Reading a minibinder's interface with phage Mu gp46

Our target is gp46, a baseplate protein of Escherichia phage Mu. The site we are looking at combines helices, loops and a little strand, and offers a mixture of aromatic, aliphatic, polar and charged side chains.

Here is the target sequence: MTDLAIIWTNGRGDIAQDGIDMLTDDSLTTDVTISLFTDRRALDSDTLPDGSDDRRGWWGDSYRDRPIGSRLWLLSREKATPDTLERARGYAEEALEWLKTAGRVSAINVRAEQLHQGWLYLYIALTLPDGSVIPYEFKAAFNGV

And here is the starting binder, a helical protein of 63 residues: HDYLAMIRLANRFVLADPAEQTEGAFMAEIRRLAADDPDPERKRRFLRFARPVFRRLYELYLQ

Predicted complex (target, then binder):
Amino acid sequence: MTDLAIIWTNGRGDIAQDGIDMLTDDSLTTDVTISLFTDRRALDSDTLPDGSDDRRGWWGDSYRDRPIGSRLWLLSREKATPDTLERARGYAEEALEWLKTAGRVSAINVRAEQLHQGWLYLYIALTLPDGSVIPYEFKAAFNGV
Amino acid sequence: HDYLAMIRLANRFVLADPAEQTEGAFMAEIRRLAADDPDPERKRRFLRFARPVFRRLYELYLQ
């Protein structure tokens, strides 16, 4: 029933209208996708969707200082409001921060918007150490109605 | 077919059970997930992206 459409814009040349046109040798694009769409463990203070007990995340993250993934999954039953959009922006920024720590990018800029009922759009601009900027655009459904 | 489902499946194979941690097993399941897609170009792009995702996730978690 729920189809997530991921619209991917890479400033180095490829745009896919009906899906992802991925450059398989572009490890930054792969890392961004993994970071945004892998489920990061919820904080103790987070309210879980649907009353679930499952805080998700990888058990091995407790032995590492940089967990992988995002908390975007917490929004799956939320309505798109300014507050949930700001949460989406923050979760995406949080998820990508390790790229800065790893020296892969020098700056991360994220905007979150709802353009259609129930659809979250993430606009991400990653500044590389050489100063060039790579844009990404992702579209995902808030699950449900 | 959706890329969120691909990422979830990759996590399942990489993180949940070491006995199932093979790229071949992951790709077999990805082909099954994509089998009903009527758009051959969308299916091709989906399959093409799956292997780099698995390999990179494996590196990030298990290397």
């Amino acid at each position: 029933m729920t189809d997530l459409a991921i619209i991917w814009t890479n400033g180095r040349g490829d745009i896919a209208q009906d899906g992802i046109d991925m450059l398989t040798d572009d490890s930054l694009t792969t890392d961004v996708t993994i970071s945004l769409f892998t489920d990061r463990r919820a904080l103790d203070s987070d309210t879980l969707p649907d009353g679930s007990d499952d805080r998700r995340g990888w058990w091995g993250d407790s032995y590492r200082d940089r967990p992988i993934g995002s908390r975007l999954w917490l929004l799956s039953r939320e309505k798109a409001t300014p507050d949930t959009l700001e949460r989406a922006r923050g979760y995406a920024e949080e998820a990508l921060e390790w790229l800065k720590t790893a020296g892969r990018v020098s700056a991360i800029n994220v905007r979150a918007e709802q353009l259609h009922q129930g659809w979250l759009y993430l606009y991400i601009a990653l500044t590389l150490p050489d100063g060039s900027v790579i844009p990404y655009e992702f579209k995902a459904a808030f699950n449900g109605v | 077919h959706d890329y969120l489902a691909m990422i979830r499946l990759a996590n399942r194979f990489v993180l949940a059970d070491p006995a199932e941690q093979t790229e071949g097993a992951f790709m077999a399941e990805i082909r099954r997930l994509a089998a009903d897609d009527p758009d051959p170009e969308r299916k091709r792009r989906f399959l093409r992206f799956a292997r780099p995702v698995f390999r990179r996730l494996y590196e990030l978690y298990l290397q």

Every structure and binding effect here is computed rather than measured. The binder meets gp46 mainly through its first and third helices. Each variant is made from the best design so far, which we call the incumbent, and is compared with it.

We begin with Asp2→Asn + Leu4→Tyr + Leu15→Phe, whose predicted binding roughly parallels the incumbent's. In helix 1, Tyr4 keeps leucine's contact with target Phe37, spreads over the target's N-terminus and hydrogen-bonds to its Asp39. Binder position 2 stays peripheral, and position 15 stays against target Trp58. Meanwhile, binder Asn11 loses its hydrogen bond to target Thr38, so gains and losses may cancel. We keep the starting design.

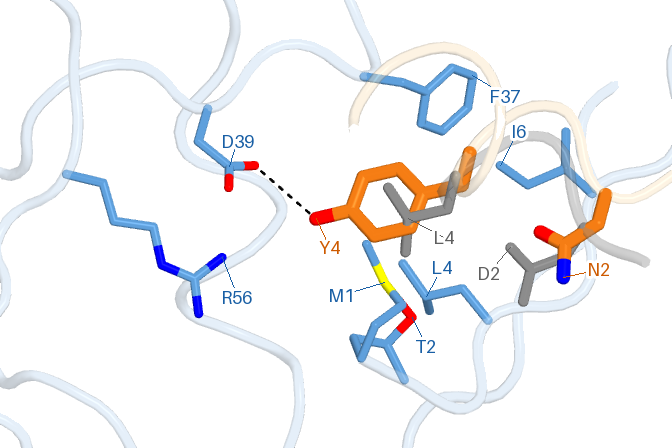
Leu4→Tyr and Asp2→Asn, with old side chains in gray, new ones in orange, and target residues including Ile6, Phe37 and Asp39 in blue. In every panel, a dashed line is a polar contact in that particular model; some don't hold up in repeat predictions, and the text doesn't count them.

Next the binder is modified through Tyr61→Leu, and its predicted affinity falls sharply. The tyrosine, in helix 3, lies against target Trp58 and Ile68. With leucine, the binder cannot be placed reliably at all, which suggests that this patch needs the broad aromatic ring. Tyrosine stays.

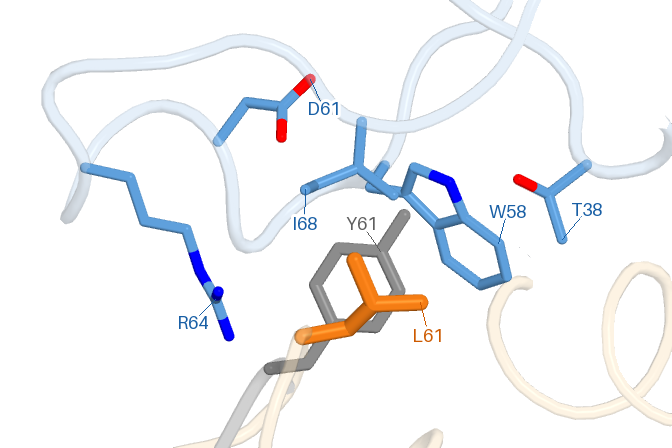
Tyr61→Leu, with target Trp58, Arg64 and Ile68.

The Asp2→Asn + Pro52→Ala + Leu62→Phe variant is predicted to be a far stronger binder than the incumbent. Binder Asn2 hydrogen-bonds to target Asp3, which the like-charged aspartate only grazed. Binder Ala52 gives up proline's contact with target Thr24, but may steady helix 3. And binder Phe62 rests on target Trp58, which leucine hardly reached. This comparison cannot divide the credit, and all three mutations go forward.

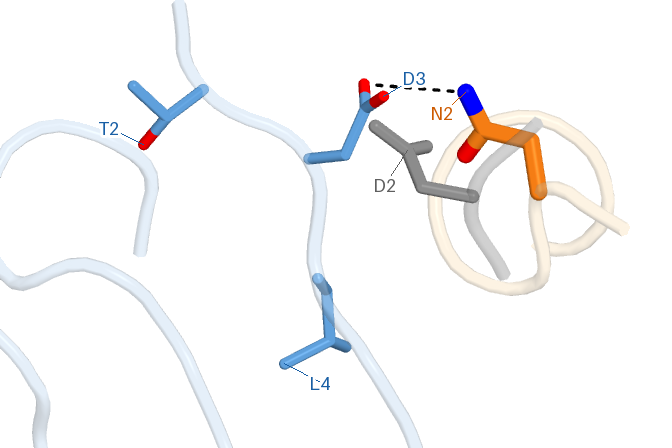
Asp2→Asn, with target Thr2, Asp3 and Leu4.

Arg8→Ile, when placed in the incumbent, shifts modelled binding very unfavorably. This helix 1 arginine only brushes the target's chain ends, and isoleucine actually settles against target Met1, so local contacts explain little. The binder does move, however, and its Asn11 and Ile7 lose hold of target Thr38 and Thr33, respectively, which may be the cost. We keep arginine.

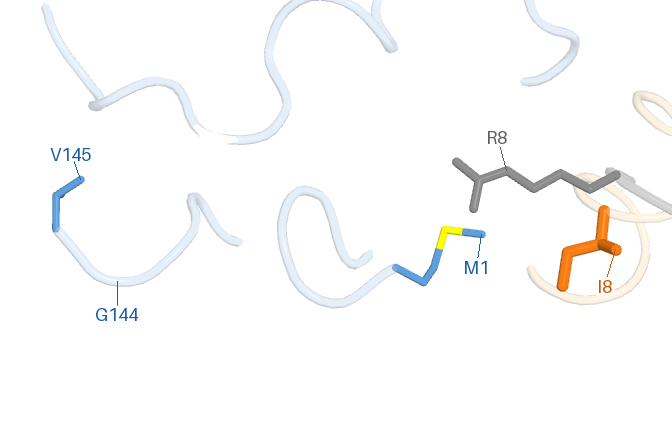
Arg8→Ile, with target Met1, Gly144 and Val145.

Per the model, Arg45→Lys + Arg56→Asn + Leu60→Gln probably lowers affinity a great deal. All three sit in helix 3. Binder Arg45 has no steady partner, but binder Arg56 forms a salt bridge with target Asp31, and both it and binder Leu60 cover target Ile34. The variant yields no trustworthy complex. Lost charge pairing and nonpolar surface are plausible causes, though we cannot separate them. The incumbent stands.

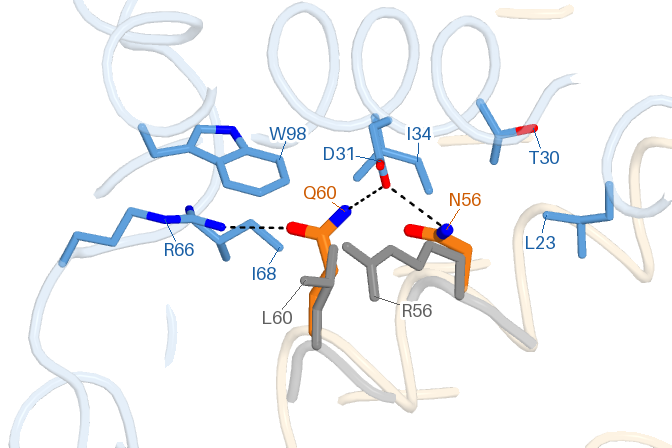
Arg56→Asn and Leu60→Gln, with target Thr30, Asp31, Ile34 and Trp98.

Versus the incumbent, Leu9→Glu + Thr22→Ser + Glu41→Ala is probably the stronger binder in the model. None of these positions, in helix 1, a loop and helix 3, holds a steady target contact before or after. Yet the pose shifts, bringing binder Leu4 onto target Ile6 and binder Arg8 into a salt bridge with target Asp39. The benefit seems indirect, and we carry all three forward.

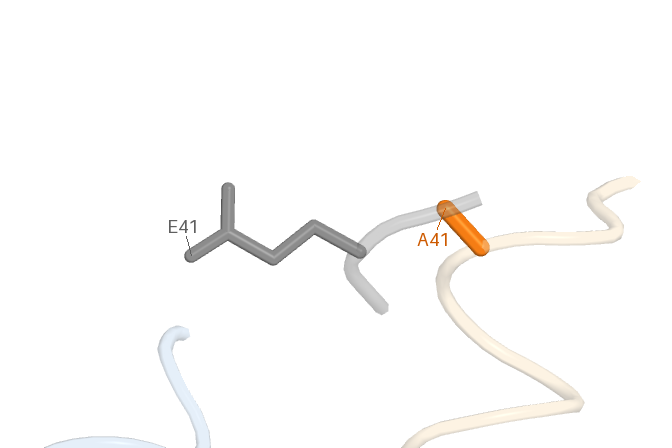
Glu41→Ala, with no target residue near enough to draw.

In predicted binding, the Leu15→Phe variant underperforms the incumbent. Either side chain touches target Trp58, but with the ring the binder repositions, losing both contacts it just gained. Earlier, with two companion mutations in another background, this change came out even, so the cost of the extra bulk may depend on context. Leucine stays.

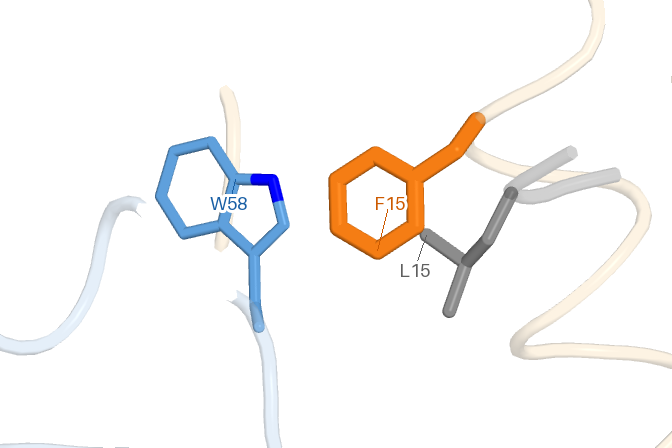
Leu15→Phe beside target Trp58, with the old binder laid onto the new pose.

When we modify the binder through Leu4→Pro, its computed affinity holds about steady. Proline keeps leucine's contacts with target Ile6 and Phe37 and adds target Ile7 and Trp8, while binder Arg8 loses its salt bridge in a shifted pose. Proline is often tolerated in a helix's first turn, which may apply here. The incumbent is unchanged.

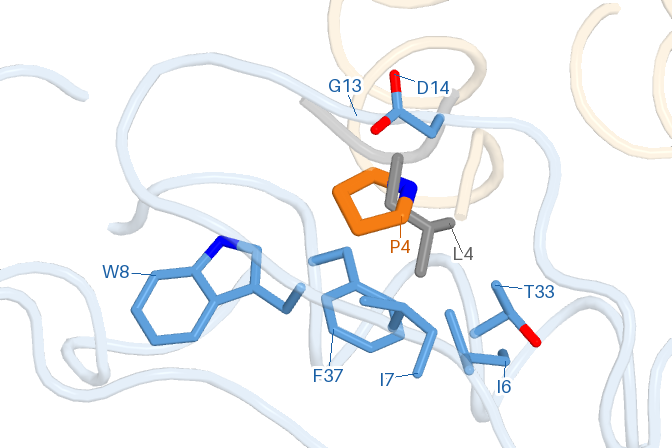
Leu4→Pro, with target Ile6, Ile7, Trp8 and Phe37.

The Leu4→Ser variant is essentially no different from the incumbent in predicted binding. Serine trades leucine's nonpolar contacts for a hydrogen bond to the backbone of target Ile6, and again the binder moves. Apparently a hydrophobic side chain is optional here, but with nothing gained, leucine remains.

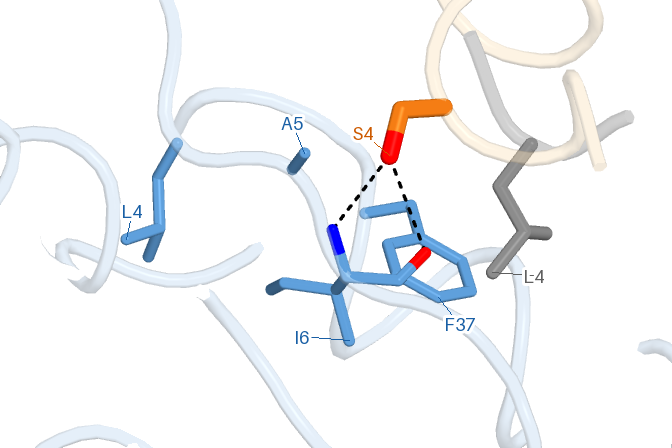
Leu4→Ser with target Ala5, Ile6 and Phe37, the old binder superimposed on the new pose.

Placed in the incumbent, Leu4→Pro + Ala5→Leu + Pro38→Glu leaves modelled binding about where it was. Binder Pro4 holds target Phe37 but no longer target Ile6. Neither its neighbor at position 5 nor loop position 38 engages the target consistently, before or after. New contacts with target Ile20 may offset the lost salt bridge from binder Arg8. None of these mutations is kept.

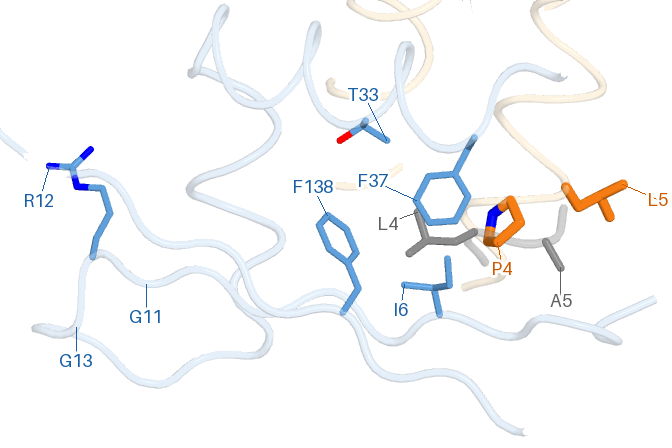
Leu4→Pro and Ala5→Leu, with target Ile6, Thr33, Phe37 and Phe138.

According to the model, Pro18→Met + Arg48→Val + Phe62→Trp probably lowers affinity steeply. Binder loop position 18 swaps target Trp59 for Trp58, while position 48 stays marginal. Binder Trp62 fails to keep phenylalanine's contact with target Trp58, and binder Leu15 loses that partner too. Disrupted packing around the target's tryptophans is a reasonable explanation, though no single mutation can be blamed. We set the variant aside.

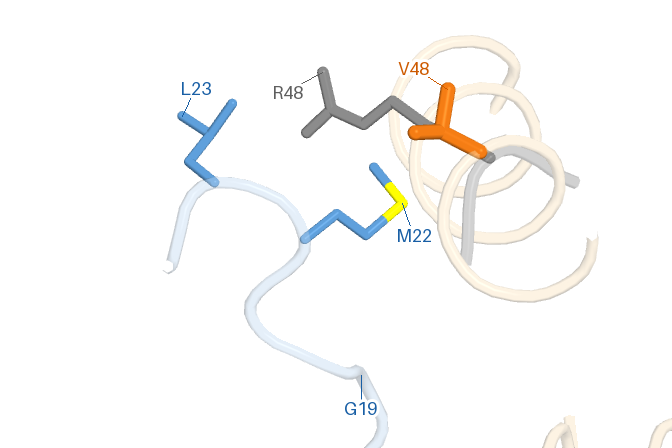
Arg48→Val, with target Gly19, Met22 and Leu23.

Against the incumbent, Leu4→Ala is predicted to be, probably, an equally good binder. Alanine's methyl group gives up the contacts with target Ile6 and Phe37. The binder shifts, and its His1 and Tyr3 find hydrogen bonds to target Asp14 and Ile15, respectively. This end of the binder seems to have several comparable ways to settle. The incumbent stays.

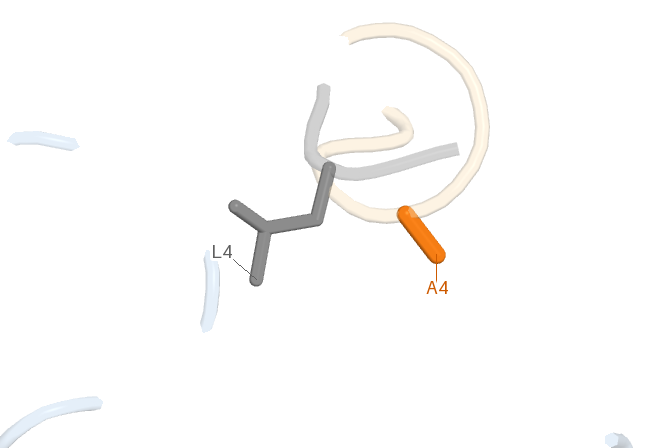
Leu4→Ala, with the old binder laid onto the new pose and no target residue close enough to show.

The Glu20→Arg variant's predicted binding outperforms the incumbent's. This loop position has no lasting target contact with either residue. Elsewhere, binder Arg8, Arg45 and Arg48 gain packing against target Asp39, Asp21 and Thr24, respectively. With so many aspartates at the site, exchanging a negative charge for a positive one may help from a distance, but that is an inference. This becomes the incumbent.

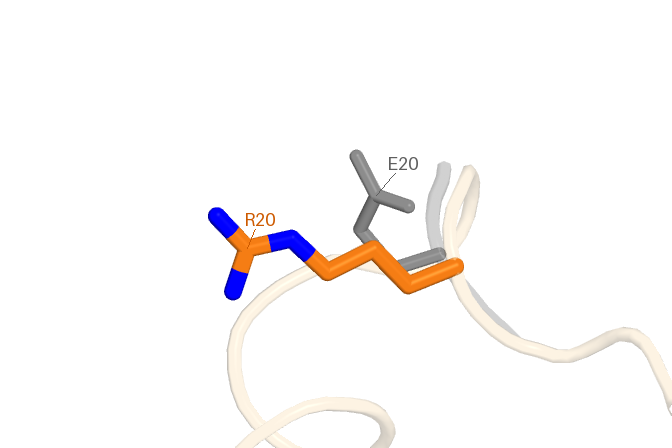
Glu20→Arg, with no target residue within drawing range.

With the binder modified through Phe62→Asp, expected affinity falls a long way. The ring's contact with target Trp58 disappears, and the small, charged aspartate finds no replacement. The pose also changes, breaking a salt bridge between binder Arg12 and target Asp39. The end of helix 3 appears to need a nonpolar anchor, and we keep phenylalanine.

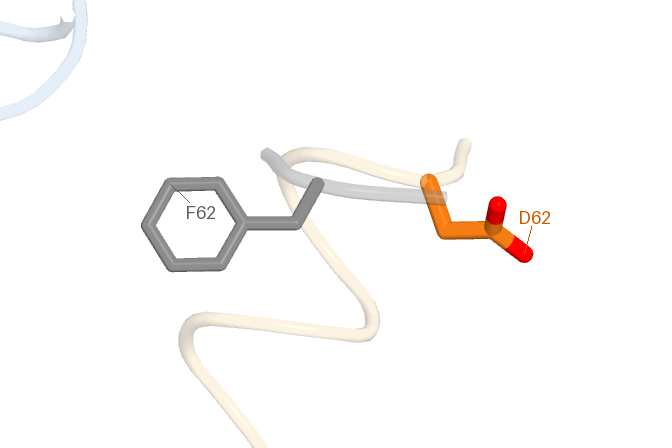
Phe62→Asp, with the old binder overlaid on the new pose and no target residue near enough to draw.

The Phe62→Leu variant is predicted to be a weaker binder than the incumbent. Leucine still reaches target Trp58, though binder Arg12 again loses its bridge to target Asp39. This reversal isolates one of the mutations we adopted together, and suggests an order: an aromatic ring of phenylalanine's size suits the indole best, leucine less well, and aspartate poorly. Phenylalanine remains.

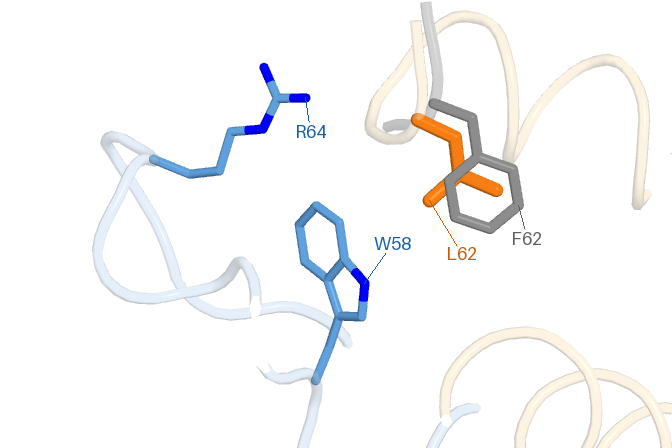
Phe62→Leu, with target Trp58 and Arg64.

Arg48→Asn + Phe49→Thr + Val53→Thr, introduced into the incumbent, shifts computed binding very unfavorably. Along the binder's helix 3, position 48 loses its salt bridge to target Asp21, position 49 leaves target Thr33 for Leu23 and Thr24, and position 53 now only skims target Thr30 and Ile34. Smaller or more polar residues probably cover this surface poorly, although the individual costs are unknown. We keep none of them.

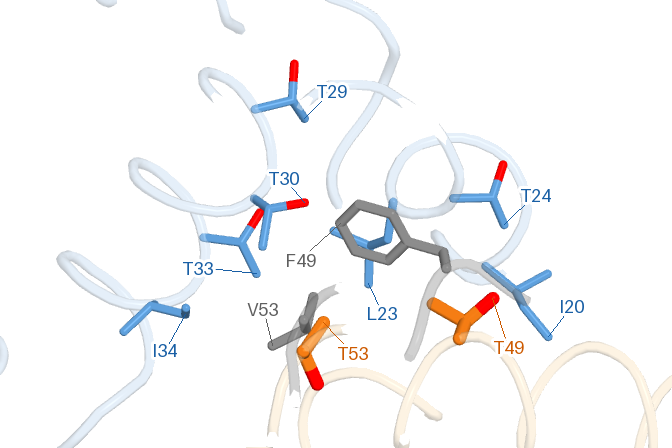
Phe49→Thr and Val53→Thr, with target Leu23, Thr24, Thr30, Thr33 and Ile34.

Per the model, Arg56→His probably lowers affinity substantially. Histidine still lies against target Ser27, Thr30 and Ile34, but the salt bridge to target Asp31 becomes a hydrogen bond. Across the interface, binder Arg12 also loses its bridge to target Asp54. Histidine is shorter and mostly uncharged, so arginine's reach and charge seem to matter. Arginine stays.

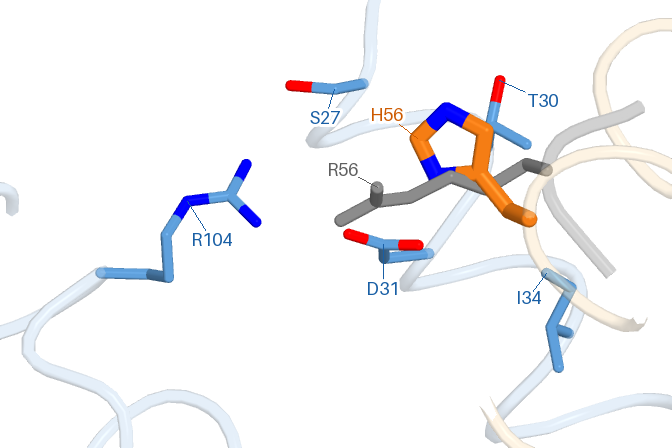
Arg56→His, with target Ser27, Thr30, Asp31, Ile34 and Arg104.

Versus the incumbent, Leu4→Tyr + Arg20→Ala + Arg45→Lys is probably the weaker binder, as modelled. Binder Tyr4 trades target Phe138 for Leu23 and Thr33, and binder Lys45 leaves target Ile20 while gaining a salt bridge to target Asp21. Binder position 20 still has no steady partner. Losing its arginine may hurt, given that residue's earlier benefit, but this variant does not isolate the effect. The incumbent holds.

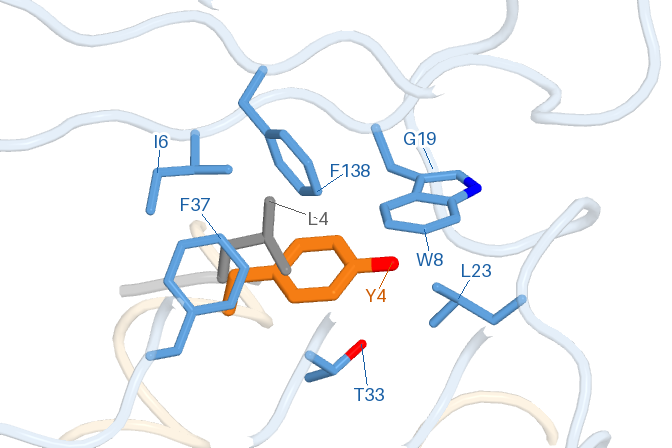
Leu4→Tyr, with target Ile6, Trp8, Leu23, Thr33 and Phe37.

The best design overall therefore carries Asp2→Asn + Leu9→Glu + Glu20→Arg + Thr22→Ser + Glu41→Ala + Pro52→Ala + Leu62→Phe. It is predicted to bind far better than the start, with a confidently modelled interface.

Here is its sequence: HNYLAMIREANRFVLADPARQSEGAFMAEIRRLAADDPDPARKRRFLRFARAVFRRLYELYFQ

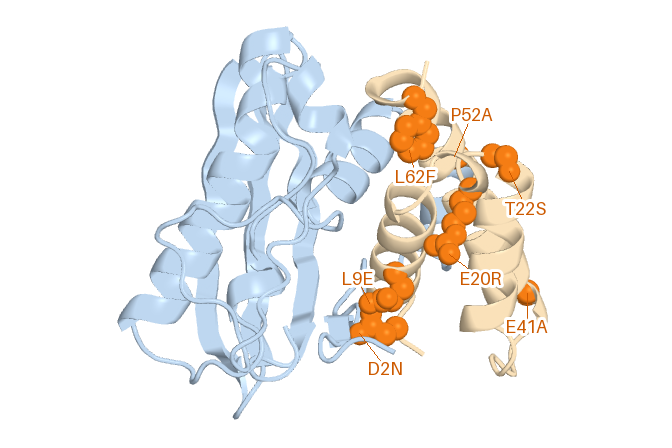
The whole final complex, with the target pale blue, the binder pale orange, and side chains that differ from the start as orange spheres.

So what does gp46 want from a binder? The predictions favor aromatic residues at the end of helix 3, with binder Tyr61 and Phe62 against target Trp58. Leucine is a poorer choice at both, although it is preferred over phenylalanine at binder position 15, on the same tryptophan. They also favor a long, positive side chain at binder position 56, paired with target Asp31. Grouped mutations give less direct support to nonpolar residues at binder positions 49, 53 and 60, and to binder Arg48 opposite target Asp21.

On helix 1, the favored design has Arg8 and Arg12 pairing with target Asp39, and its Asn11 hydrogen-bonding to target Thr38, though of those three only position 8 is tested. Binder position 4 makes many contacts yet accepts proline, serine or alanine, whereas arginine at position 20 improves predicted binding without any steady contact. Contacts alone, then, are an incomplete guide. What the predictions advise against is giving up the rings around target Trp58, putting an acid at binder position 62, making the contact face of helix 3 more polar, or trading binder Arg8 or Arg56 for a shorter, uncharged residue.